# Editing an antibody against a Bacillales Fe-S oxidoreductase

The target, an Fe-S oxidoreductase from Bacillales (possibly one domain of it): MKFEIDEDAKQWIQSKGGQLMVKIVGVNACCAPGVQELLTLVGKPKDIGNYYEFRVGGLLIYVQRHITRKEKLILKLSGFGFFKAISVKIV

The starting antibody Fv, numbered sequentially along each chain: VH: QVQLVQSGAEVKKPGESLKISCKGSGYDITESWIGWVRQKPGKGLEWVGIISAGDGDIRYSPSFQGLVTFSADKSSSTAYLQWSSLQASDTAIYYCARFQIGGSSLIAKVWGQGTTVTVSS VL: QSVLTQPPSASGTPGQRVTISCSGGSSIIGNNGVNWYQQLPATAPKLLIYNNNKRRSGVSDRFSGSKSGTSASLAISGLQSVDEADYFCAALDSSTEGYLFGGGTKLTVL

The predicted pose of the binder on its target:
């Protein structure tokens, strides 16, 4: 798994405790096989056994096991004010 | 299957307090944003605000700041909307919805069935 | 104050193509992704289109969305009687740090 993380994204994640989880938005998966909608959440997952752990640039990034194929994740800071979040893309 | 199930209809008098609920099933609400949307009779949708159920961060719409209170109970997977003193103008259907934040978009993908609140003297 | 403006009504006959407009300022539609919700009578809203032009899984390809500048549009092709509903655009507003719905458009199928 490779990561590309913008500098402002790194700083924002660090300001929130330095931990990020990446997971699949799991709802009605029957209708979109092979298309994954991803989201990020600040912090450590409760079900840590379902995640791979990566140390990237002083950050701790948890990636849900289903996601950790030979892909690259691009992490960018997006949004504004209260609605800031880390966007994620698989490349 | 992810669902949001809201508490039943309420008939109240002005000045009374009220707390309505939105219970999530099929997912852990600590991993989501729960938003509230008001719809007055015959009117459009109004965003009331949003709570991050995991860390308790809250953003109220400026129009509702100081008028309502959000809370969440992680152990029961339930979000709450409260009034300390209802007004007749609070008569409406109140929806909860599971919101996603991504990039420049905020999306309500899953909606509760709505709770009808009627405030009349 | 920030607003998303929609025509209050629209109409068409079965099989026609109908469009519903949504306009706002640069801090709303200009900078932020537009979503479209359908509300059938006496039901909760349902997401149709998100992030301007992305269709939710399970939504008919008769529905499409687009955005140009500070204006967005929902198009419904092959109009059917079951499409008779209220339609709301929505977007974040950078200036208030909030979420806005348009006033809604009541679509009548004649």
């Amino acid at each position: 798994m490779k990561f590309e993380i913008d500098e402002d994204a790194k700083q924002w994640i660090q300001s929130k405790g330095g931990q990020l989880m990446v997971k699949i938005v799991g709802v009605n998966a029957c209708c979109a096989p092979g298309v994954q909608e991803l989201l990020t959440l600040v912090g450590k997952p409760k079900d840590i056994g379902n995640y791979y752990e990566f140390r990237v640039g002083g950050l701790l990034i948890y990636v849900q096991r289903h996601i950790t194929r030979k892909e690259k994740l691009i992490l960018k800071l997006s949004g504004f004010g209260f609605f800031k979040a880390i966007s994620v893309k698989i490349v | 299957q992810v669902q949001l199930v809201q508490s039943g209809a309420e008939v109240k008098k002005p000045g009374e307090s009220l707390k309505i609920s939105c219970k999530g099933s099929g997912y852990d609400i600590t991993e989501s944003w729960i938003g509230w949307v008001r719809q007055k009779p015959g009117k459009g949708l109004e965003w009331v605000g949003i709570i991050s159920a995991g860390d308790g961060d809250i953003r109220y719409s400026p129009s509702f700041q100081g008028l309502v209170t959000f809370s969440a109970d992680k152990s029961s997977s339930t979000a709450y909307l409260q009034w300390s003193s209802l007004q007749a103008s609070d008569t409406a259907i109140y929806y909860c919805a599971r919101f996603q934040i991504g990039g420049s978009s905020l999306i309500a993908k899953v909606w509760g069935q709505g709770t009808t609140v009627t405030v009349s003297s | 104050q920030s607003v998303l403006t929609q025509p209050p009504s629209a109409s068409g006959t079965p099989g026609q193509r109908v469009t519903i407009s949504c306009s706002g300022g640069s801090s709303i539609i200009g900078n932020n992704g537009v979503n479209w919700y359908q509300q059938l009578p006496a039901t909760a809203p349902k997401l149709l289109i998100y992030n301007n032009n992305k269709r939710r899984s399970g939504v008919s390809d008769r529905f499409s969305g687009s955005k140009s500048g500070t204006s967005a549009s929902l198009a419904i092709s092959g109009l059917q009687s079951v499409d008779e509903a209220d339609y709301f655009c929505a977007a974040l507003d950078s200036s208030t740090e909030g979420y806005l719905f348009g006033g809604g458009t009541k679509l009548t199928v004649l």

Every binding outcome here is computed from predicted structures, and neither the structures nor the outcomes are measured.

## 1. Heavy-chain L106Y and light-chain E97I

Heavy-chain Leu106, in CDR-H3, packs against target Phe83. Light-chain Glu97, in CDR-L3, rests on target Phe80 and hydrogen-bonds to the backbone of Phe82.

The pair is predicted to be severely damaging, and the starting design remains the running best. No reliable binding arrangement emerges. Tyrosine adds bulk and isoleucine has no side-chain hydrogen bond to offer, so either could be responsible.

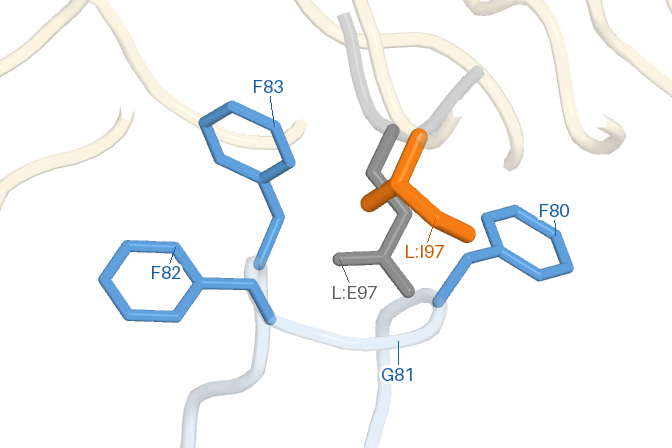
Light-chain E97I beside target Phe80, Gly81, Phe82 and Phe83, with the old side chain gray, the new one orange and target residues blue. Here and below, any dashes link polar atoms that lie close in one sampled model; only those that persist from model to model count as bonds in the text.

## 2. Heavy-chain S52K

Heavy-chain Ser52, in CDR-H2, makes no consistent contact with the target.

This candidate is predicted to bind better and becomes the running best. The new lysine packs against target Phe82 and hydrogen-bonds to its backbone. Length probably helps: lysine reaches farther than serine, offering a hydrocarbon stem for packing and an amino group for a backbone carbonyl.

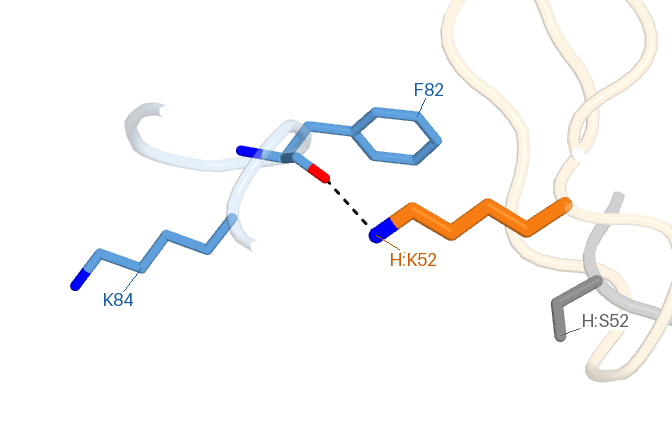
Heavy-chain S52K with target Phe82 and Lys84.

## 3. Heavy-chain Q100H

Heavy-chain Gln100, in CDR-H3, only grazes target Glu37.

The edit is predicted to be tolerated, with no clear gain, and is not kept. Histidine brushes target Val25 and Glu37, apparently too lightly to matter in this setting.

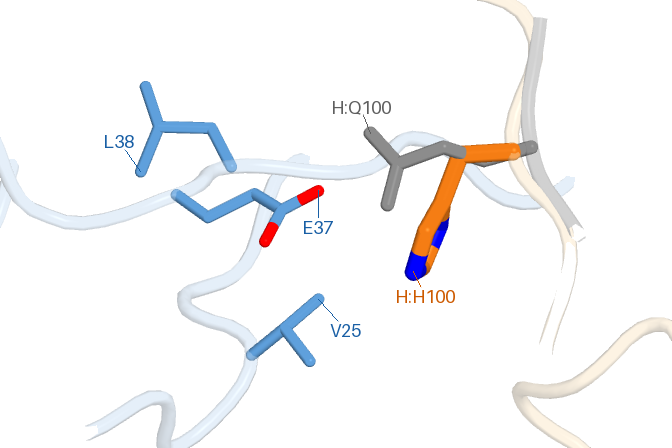
Heavy-chain Q100H with target Val25, Glu37 and Leu38.

## 4. Light-chain S57P and E97V

Light-chain Ser57, in CDR-L2, lightly touches target Cys30 and Ala32. Light-chain Glu97 rests on target Phe80.

The candidate is a far poorer predicted binder and is dropped. It has no dependable modelled complex. Proline restricts the backbone, while valine lacks glutamate's reach and charge. A second failure involving Glu97 raises suspicion about replacing it, without isolating the cause.

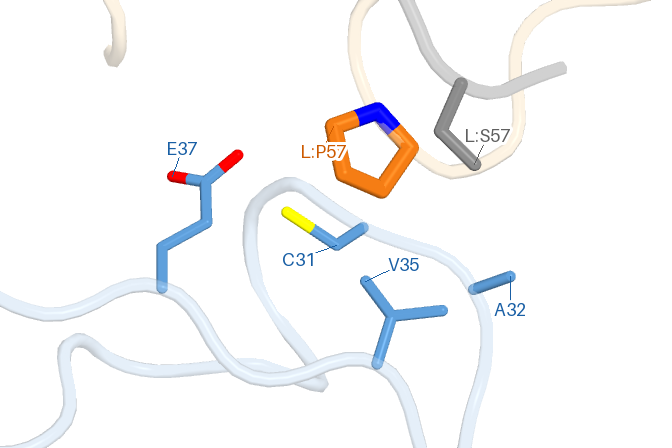
Light-chain S57P with target Cys31, Ala32, Val35 and Glu37.

## 5. Heavy-chain K52D and light-chain E97D

Heavy-chain Lys52 packs against target Phe82 and bonds to its backbone, while light-chain Glu97 lies against target Phe80.

Together the edits are predicted to be highly damaging, so neither is kept. The antibody finds no convincing placement. Aspartate at heavy-chain 52 cannot donate lysine's hydrogen bond, and at light-chain 97 it keeps the charge but shortens the reach. Either change might loosen the hold on this target loop.

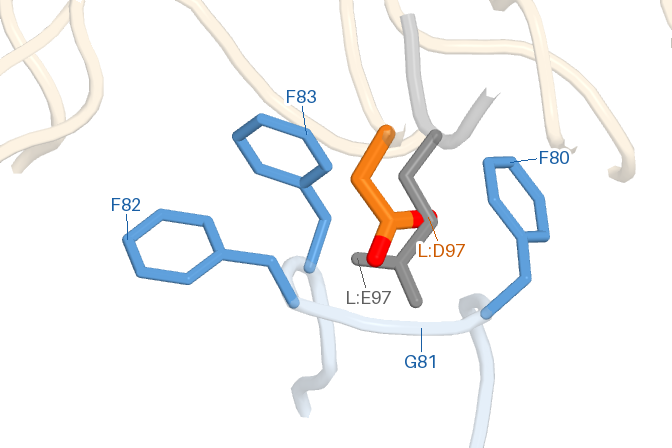
Light-chain E97D with the target loop from Phe80 to Phe83.

## 6. Heavy-chain D57N and light-chain G98I

Heavy-chain Asp57, in CDR-H2, packs against target Phe82. Light-chain Gly98, in CDR-L3, just reaches target Phe83.

This candidate is predicted to bind much worse, and the running best stands. No trustworthy complex is available to inspect. Asparagine preserves size while removing a charge, whereas isoleucine puts a branched side chain where there was none. Crowding or strain in CDR-L3 is plausible but unproven.

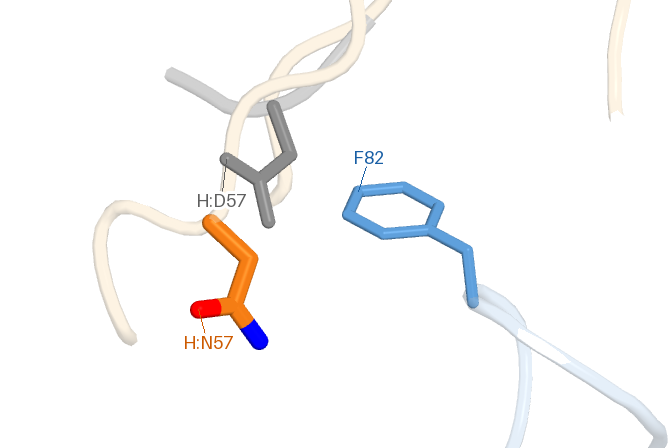
Heavy-chain D57N beside target Phe82.

## 7. Heavy-chain R98F and Q100S

In CDR-H3, heavy-chain Arg98 packs against target Val25, and heavy-chain Gln100 skims target Glu37.

The result is a much poorer predicted binder, and both edits are discarded. Its position on the target is uncertain. Arginine at the base of CDR-H3 often supports the loop's shape, so losing it may matter beyond its own contact, though the serine could also contribute.

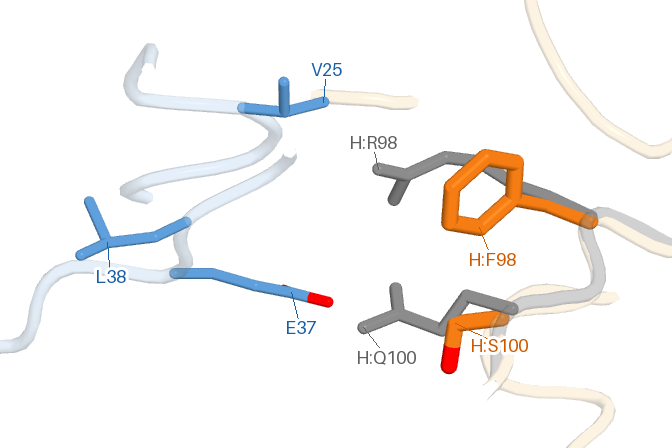
Heavy-chain R98F and Q100S, laid onto the earlier design's pose, with target Val25, Glu37 and Leu38.

## 8. Heavy-chain I101L

Heavy-chain Ile101, in CDR-H3, packs against target Phe83 and the strand residue Ala85.

Leucine is predicted to be tolerated but brings no advantage, so isoleucine stays. The new side chain retains the Ala85 contact and gives up Phe83. This spot seems to accept either branching pattern in a nonpolar residue of this size.

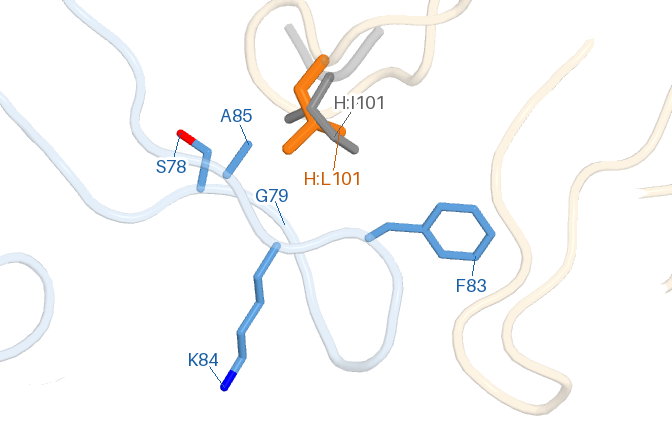
Heavy-chain I101L with target Ser78, Gly79, Phe83, Lys84 and Ala85.

## 9. Heavy-chain K52Y and light-chain E97S

Heavy-chain Lys52 engages target Phe82 through packing and a backbone hydrogen bond, and light-chain Glu97 leans on target Phe80.

The candidate is predicted to bind far worse and is set aside. Again no reliable complex forms in the model. Tyrosine is more rigid than lysine, and serine much shorter than glutamate. Isoleucine, valine, aspartate and serine at light-chain 97 have now all accompanied large losses. Glutamate's length and charge may both matter, although each replacement came with another edit.

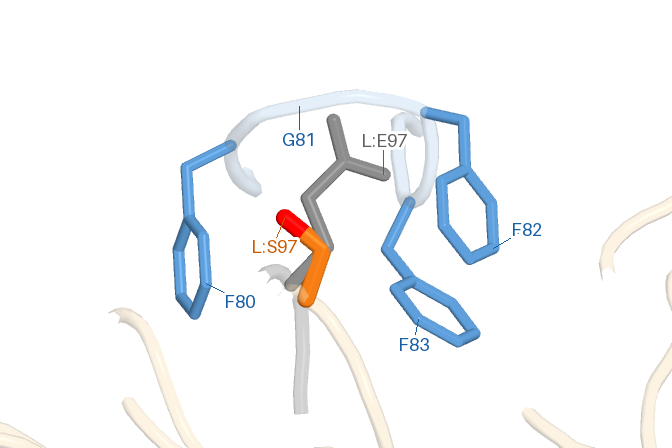
Light-chain E97S with target Phe80, Gly81, Phe82 and Phe83.

## 10. Heavy-chain I58V and L106V

Heavy-chain Ile58, in CDR-H2, has a glancing contact with target Phe82. Heavy-chain Leu106 packs against target Phe83.

Shortening both is predicted to be damaging, and the running best is unchanged. Each valine keeps its predecessor's contact, and heavy-chain Ile50 gains one with target Phe83, so the contacts do not explain the loss. The smaller side chains may simply fit less snugly.

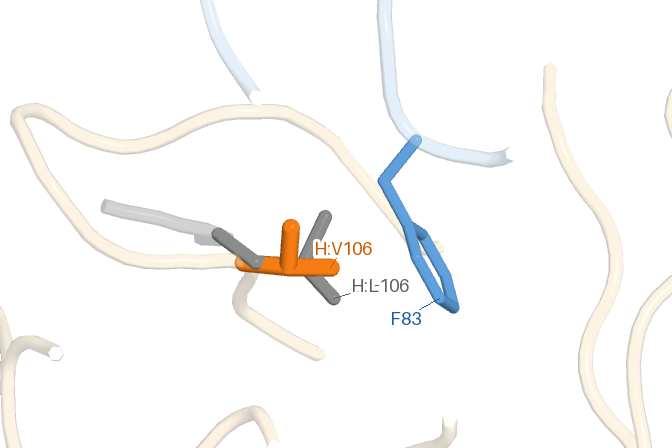
Heavy-chain L106V beside target Phe83.

## 11. Heavy-chain W33L and light-chain Y50L

Heavy-chain Trp33, in CDR-H1, packs against target Phe83 and Ala85. Light-chain Tyr50, a framework residue, has no stable target contact.

This candidate is a better predicted binder, and both edits enter the running best. Heavy-chain Leu33 makes no lasting contact, while light-chain Leu50 meets target Cys30. Elsewhere, heavy-chain Val2 reaches target Val27, and heavy-chain Lys109 packs against target Asn28 and bonds to its backbone. Removing bulky rings may let the antibody settle closer to this second loop, but neither edit can be credited alone.

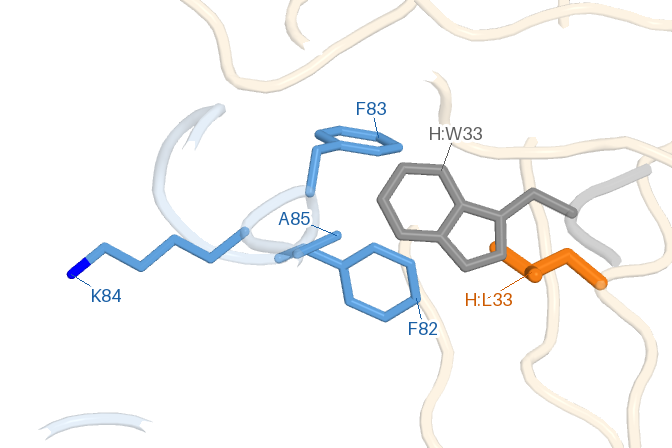
Heavy-chain W33L with target Phe82, Phe83, Lys84 and Ala85.

## 12. Heavy-chain E31I and L106F

Heavy-chain Glu31, in CDR-H1, forms a salt bridge with target Lys23 and packs against Leu41, both on strands. Heavy-chain Leu106 sits against target Phe83.

The candidate is predicted to bind worse and is not kept. Heavy-chain Ile31 still touches Leu41, and heavy-chain Phe106 still touches Phe83, but the salt bridge is gone. So are the recently gained contacts with target Val27 and Asn28. The lost charge pairing is a likely cost, and the larger ring may also shift the fit.

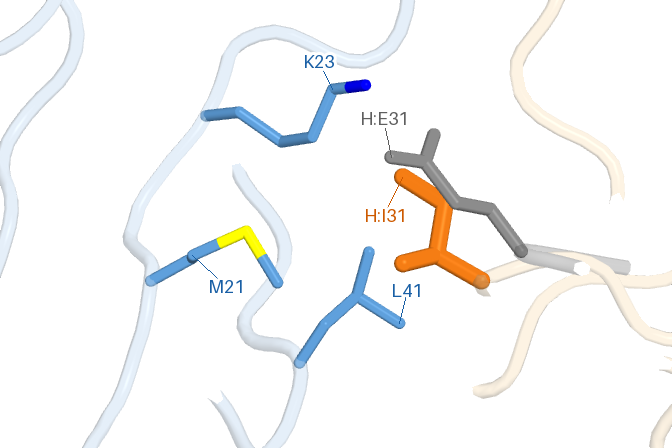
Heavy-chain E31I with target Met21, Lys23 and Leu41.

## 13. Heavy-chain G102L and K109E

In CDR-H3, heavy-chain Gly102 has no regular target contact. Heavy-chain Lys109 forms a salt bridge with target Glu37, packs against Asn28 and bonds to its backbone.

The pair is predicted to be advantageous and gives a new running best. Heavy-chain Leu102 covers target Val25 and Leu39. Heavy-chain Glu109 gives up the salt bridge, but bonds to the backbone of target Gly26 and packs against Gly26, Asn28 and Ala29. Heavy-chain Gln100 also reaches target Leu39, while some contacts elsewhere, including heavy-chain Asp57 with target Phe82, disappear. Burying the nonpolar patch and gripping the loop differently could both contribute.

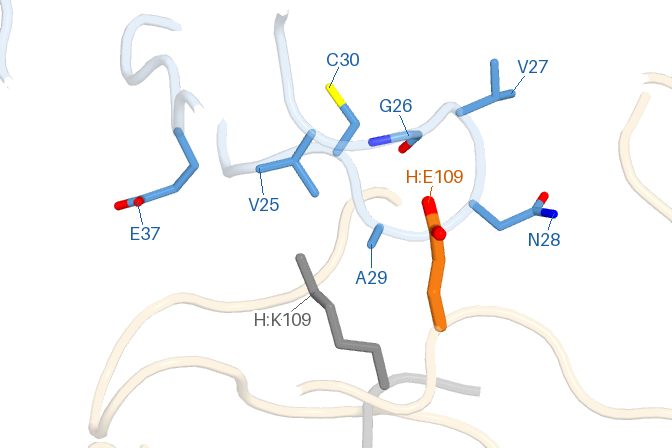
Heavy-chain K109E with target Val25 through Cys30 and Glu37.

## 14. Heavy-chain T30N and light-chain S57P

Heavy-chain Thr30, in CDR-H1, brushes target Lys46. Light-chain Ser57 now packs against target Cys30, with a hydrogen bond between their backbones.

These edits are predicted to be tolerated, leaving the running best in place. Heavy-chain Asn30 has no persistent contact. Light-chain Pro57 loses the hydrogen bond and packs against target Ala29, which light-chain Arg56 releases. This edge seems adaptable, and proline's acceptability here adds to the suspicion that E97V hurt candidate 4.

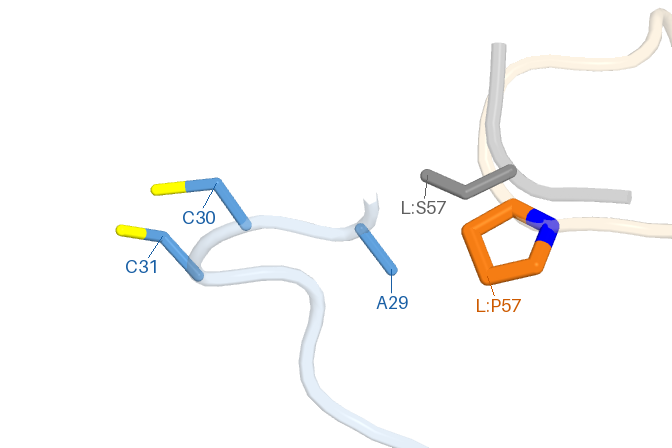
Light-chain S57P with target Ala29, Cys30 and Cys31.

## 15. Heavy-chain L102D and light-chain L92G

Heavy-chain Leu102 lies on target Val25 and Leu39. Light-chain Leu92, in CDR-L3, packs against target Phe80 and Phe83.

This is a poorer predicted binder, so both leucines stay. Heavy-chain Asp102 makes no sustained contact, and light-chain Gly92 only grazes Phe80. Packing on target Lys46, Leu39 and Ala85 also falls away, despite gains at Lys23, Leu41 and Phe82. A charged side chain is a poor match for a nonpolar patch and glycine leaves a gap, so either may be costly.

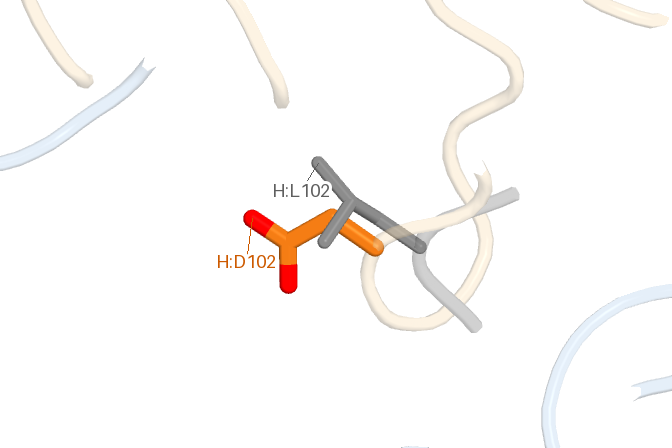
Heavy-chain L102D, with the old binder laid onto the new pose and no target residue close enough to draw.

## 16. Light-chain L92G

Here the only edit is to light-chain Leu92, which packs against target Phe80 and Phe83.

On its own, the edit is predicted to be damaging and is dropped. Glycine keeps only a faint touch on Phe80. New contacts elsewhere, including a salt bridge from light-chain Lys54 to target Glu37, do not compensate. Leucine's packing against the aromatic rings therefore appears valuable, and its loss could account for the previous outcome without any harm from L102D.

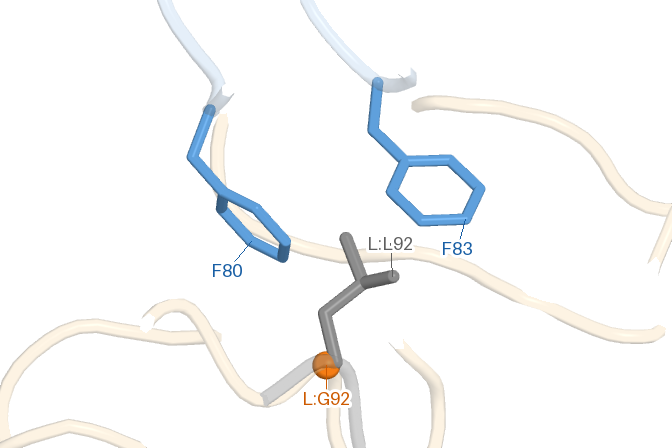
Light-chain L92G with target Phe80 and Phe83.

## 17. Heavy-chain I107F and light-chain R56T

Heavy-chain Ile107, in CDR-H3, lightly touches target Val25 and Ala29. Light-chain Arg56, in CDR-L2, packs against target Asn28 and Ala29 and bonds to the Asn28 backbone.

The candidate is predicted to bind about as well as the running best and is not adopted. Neither new residue holds a target contact, and packing on target Leu39 and Cys30 is reduced. Light-chain Lys54 gains a salt bridge with target Glu37, which may offset contacts that were worth little.

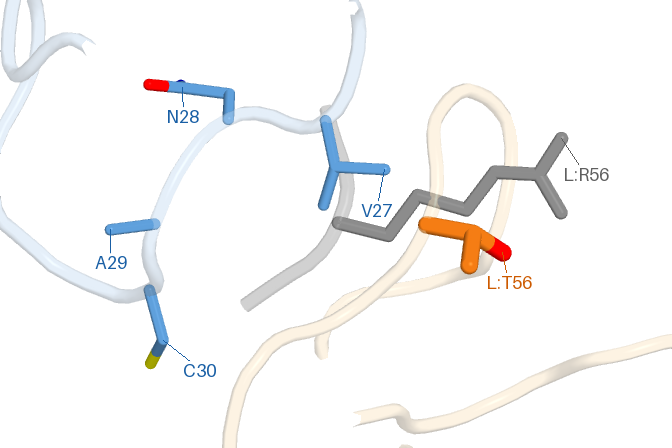
Light-chain R56T with target Val27, Asn28, Ala29 and Cys30.

## 18. Heavy-chain Q100H and light-chain L50Y

Heavy-chain Gln100 now packs against target Leu39, while light-chain Leu50 no longer has a consistent contact.

The pair is predicted to be advantageous, and both edits are kept. Heavy-chain His100 spans target Val25 and Leu39. The restored light-chain Tyr50 packs against target Val27 and Glu37 and hydrogen-bonds to Glu37, a job suited to a ring bearing a hydroxyl. Heavy-chain Ile107 and Glu109 also reach target Val27, and light-chain Lys54 pairs with Glu37, while light-chain contacts with target Ala29 and Cys30 lapse.

Earlier, Q100H was neutral and Tyr50 had no stable contact. The intervening edits probably changed what these side chains can reach, though their separate contributions are unknown.

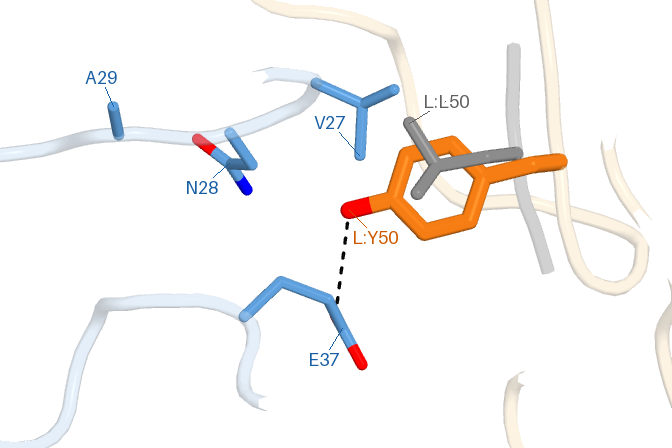
Light-chain L50Y with target Val27, Asn28, Ala29 and Glu37.

## The overall best design

Candidate 18 is the overall best, a far better predicted binder than the start, with a confidently modelled interface. It carries heavy-chain W33L, S52K, Q100H, G102L and K109E, and its light chain is back to the starting sequence.

Its sequence: VH: QVQLVQSGAEVKKPGESLKISCKGSGYDITESLIGWVRQKPGKGLEWVGIIKAGDGDIRYSPSFQGLVTFSADKSSSTAYLQWSSLQASDTAIYYCARFHILGSSLIAEVWGQGTTVTVSS VL: QSVLTQPPSASGTPGQRVTISCSGGSSIIGNNGVNWYQQLPATAPKLLIYNNNKRRSGVSDRFSGSKSGTSASLAISGLQSVDEADYFCAALDSSTEGYLFGGGTKLTVL

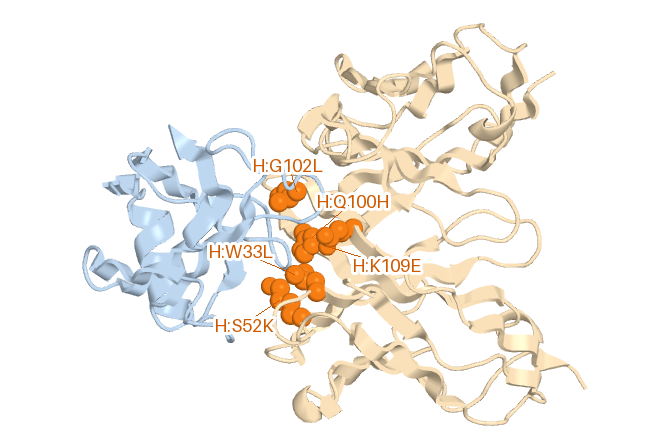
The whole final complex, with the target pale blue, the binder pale orange and side chains that differ from the start as orange spheres.

## What this target wants from a binder

The predictions favor close packing around the target's aromatic loop of Phe80, Phe82 and Phe83. Light-chain Leu92 and heavy-chain Trp47, Ile50, Ile101 and Leu106 supply nonpolar surface, while heavy-chain Lys52 and light-chain Glu97 use long polar side chains to bond to the Phe82 backbone. Lys52 and Leu92 have the clearest support, since each was tested alone.

They also favor covering target Val25 and Leu39 with heavy-chain His100 and Leu102, and target Val27 with heavy-chain Ile107 and light-chain Tyr50. Target charges are met by complementary partners: Glu37 by light-chain Lys54 and Tyr50, Lys23 by heavy-chain Glu31, and Lys46 by heavy-chain Asp28.

The predictions disfavor stripping the side chain from light-chain 92. On evidence from paired edits only, they also argue against replacing light-chain Glu97 or Gly98, resizing heavy-chain Leu106, or removing the charges of heavy-chain Glu31 and Arg98. Contacts around target Asn28 to Cys30 appear more interchangeable.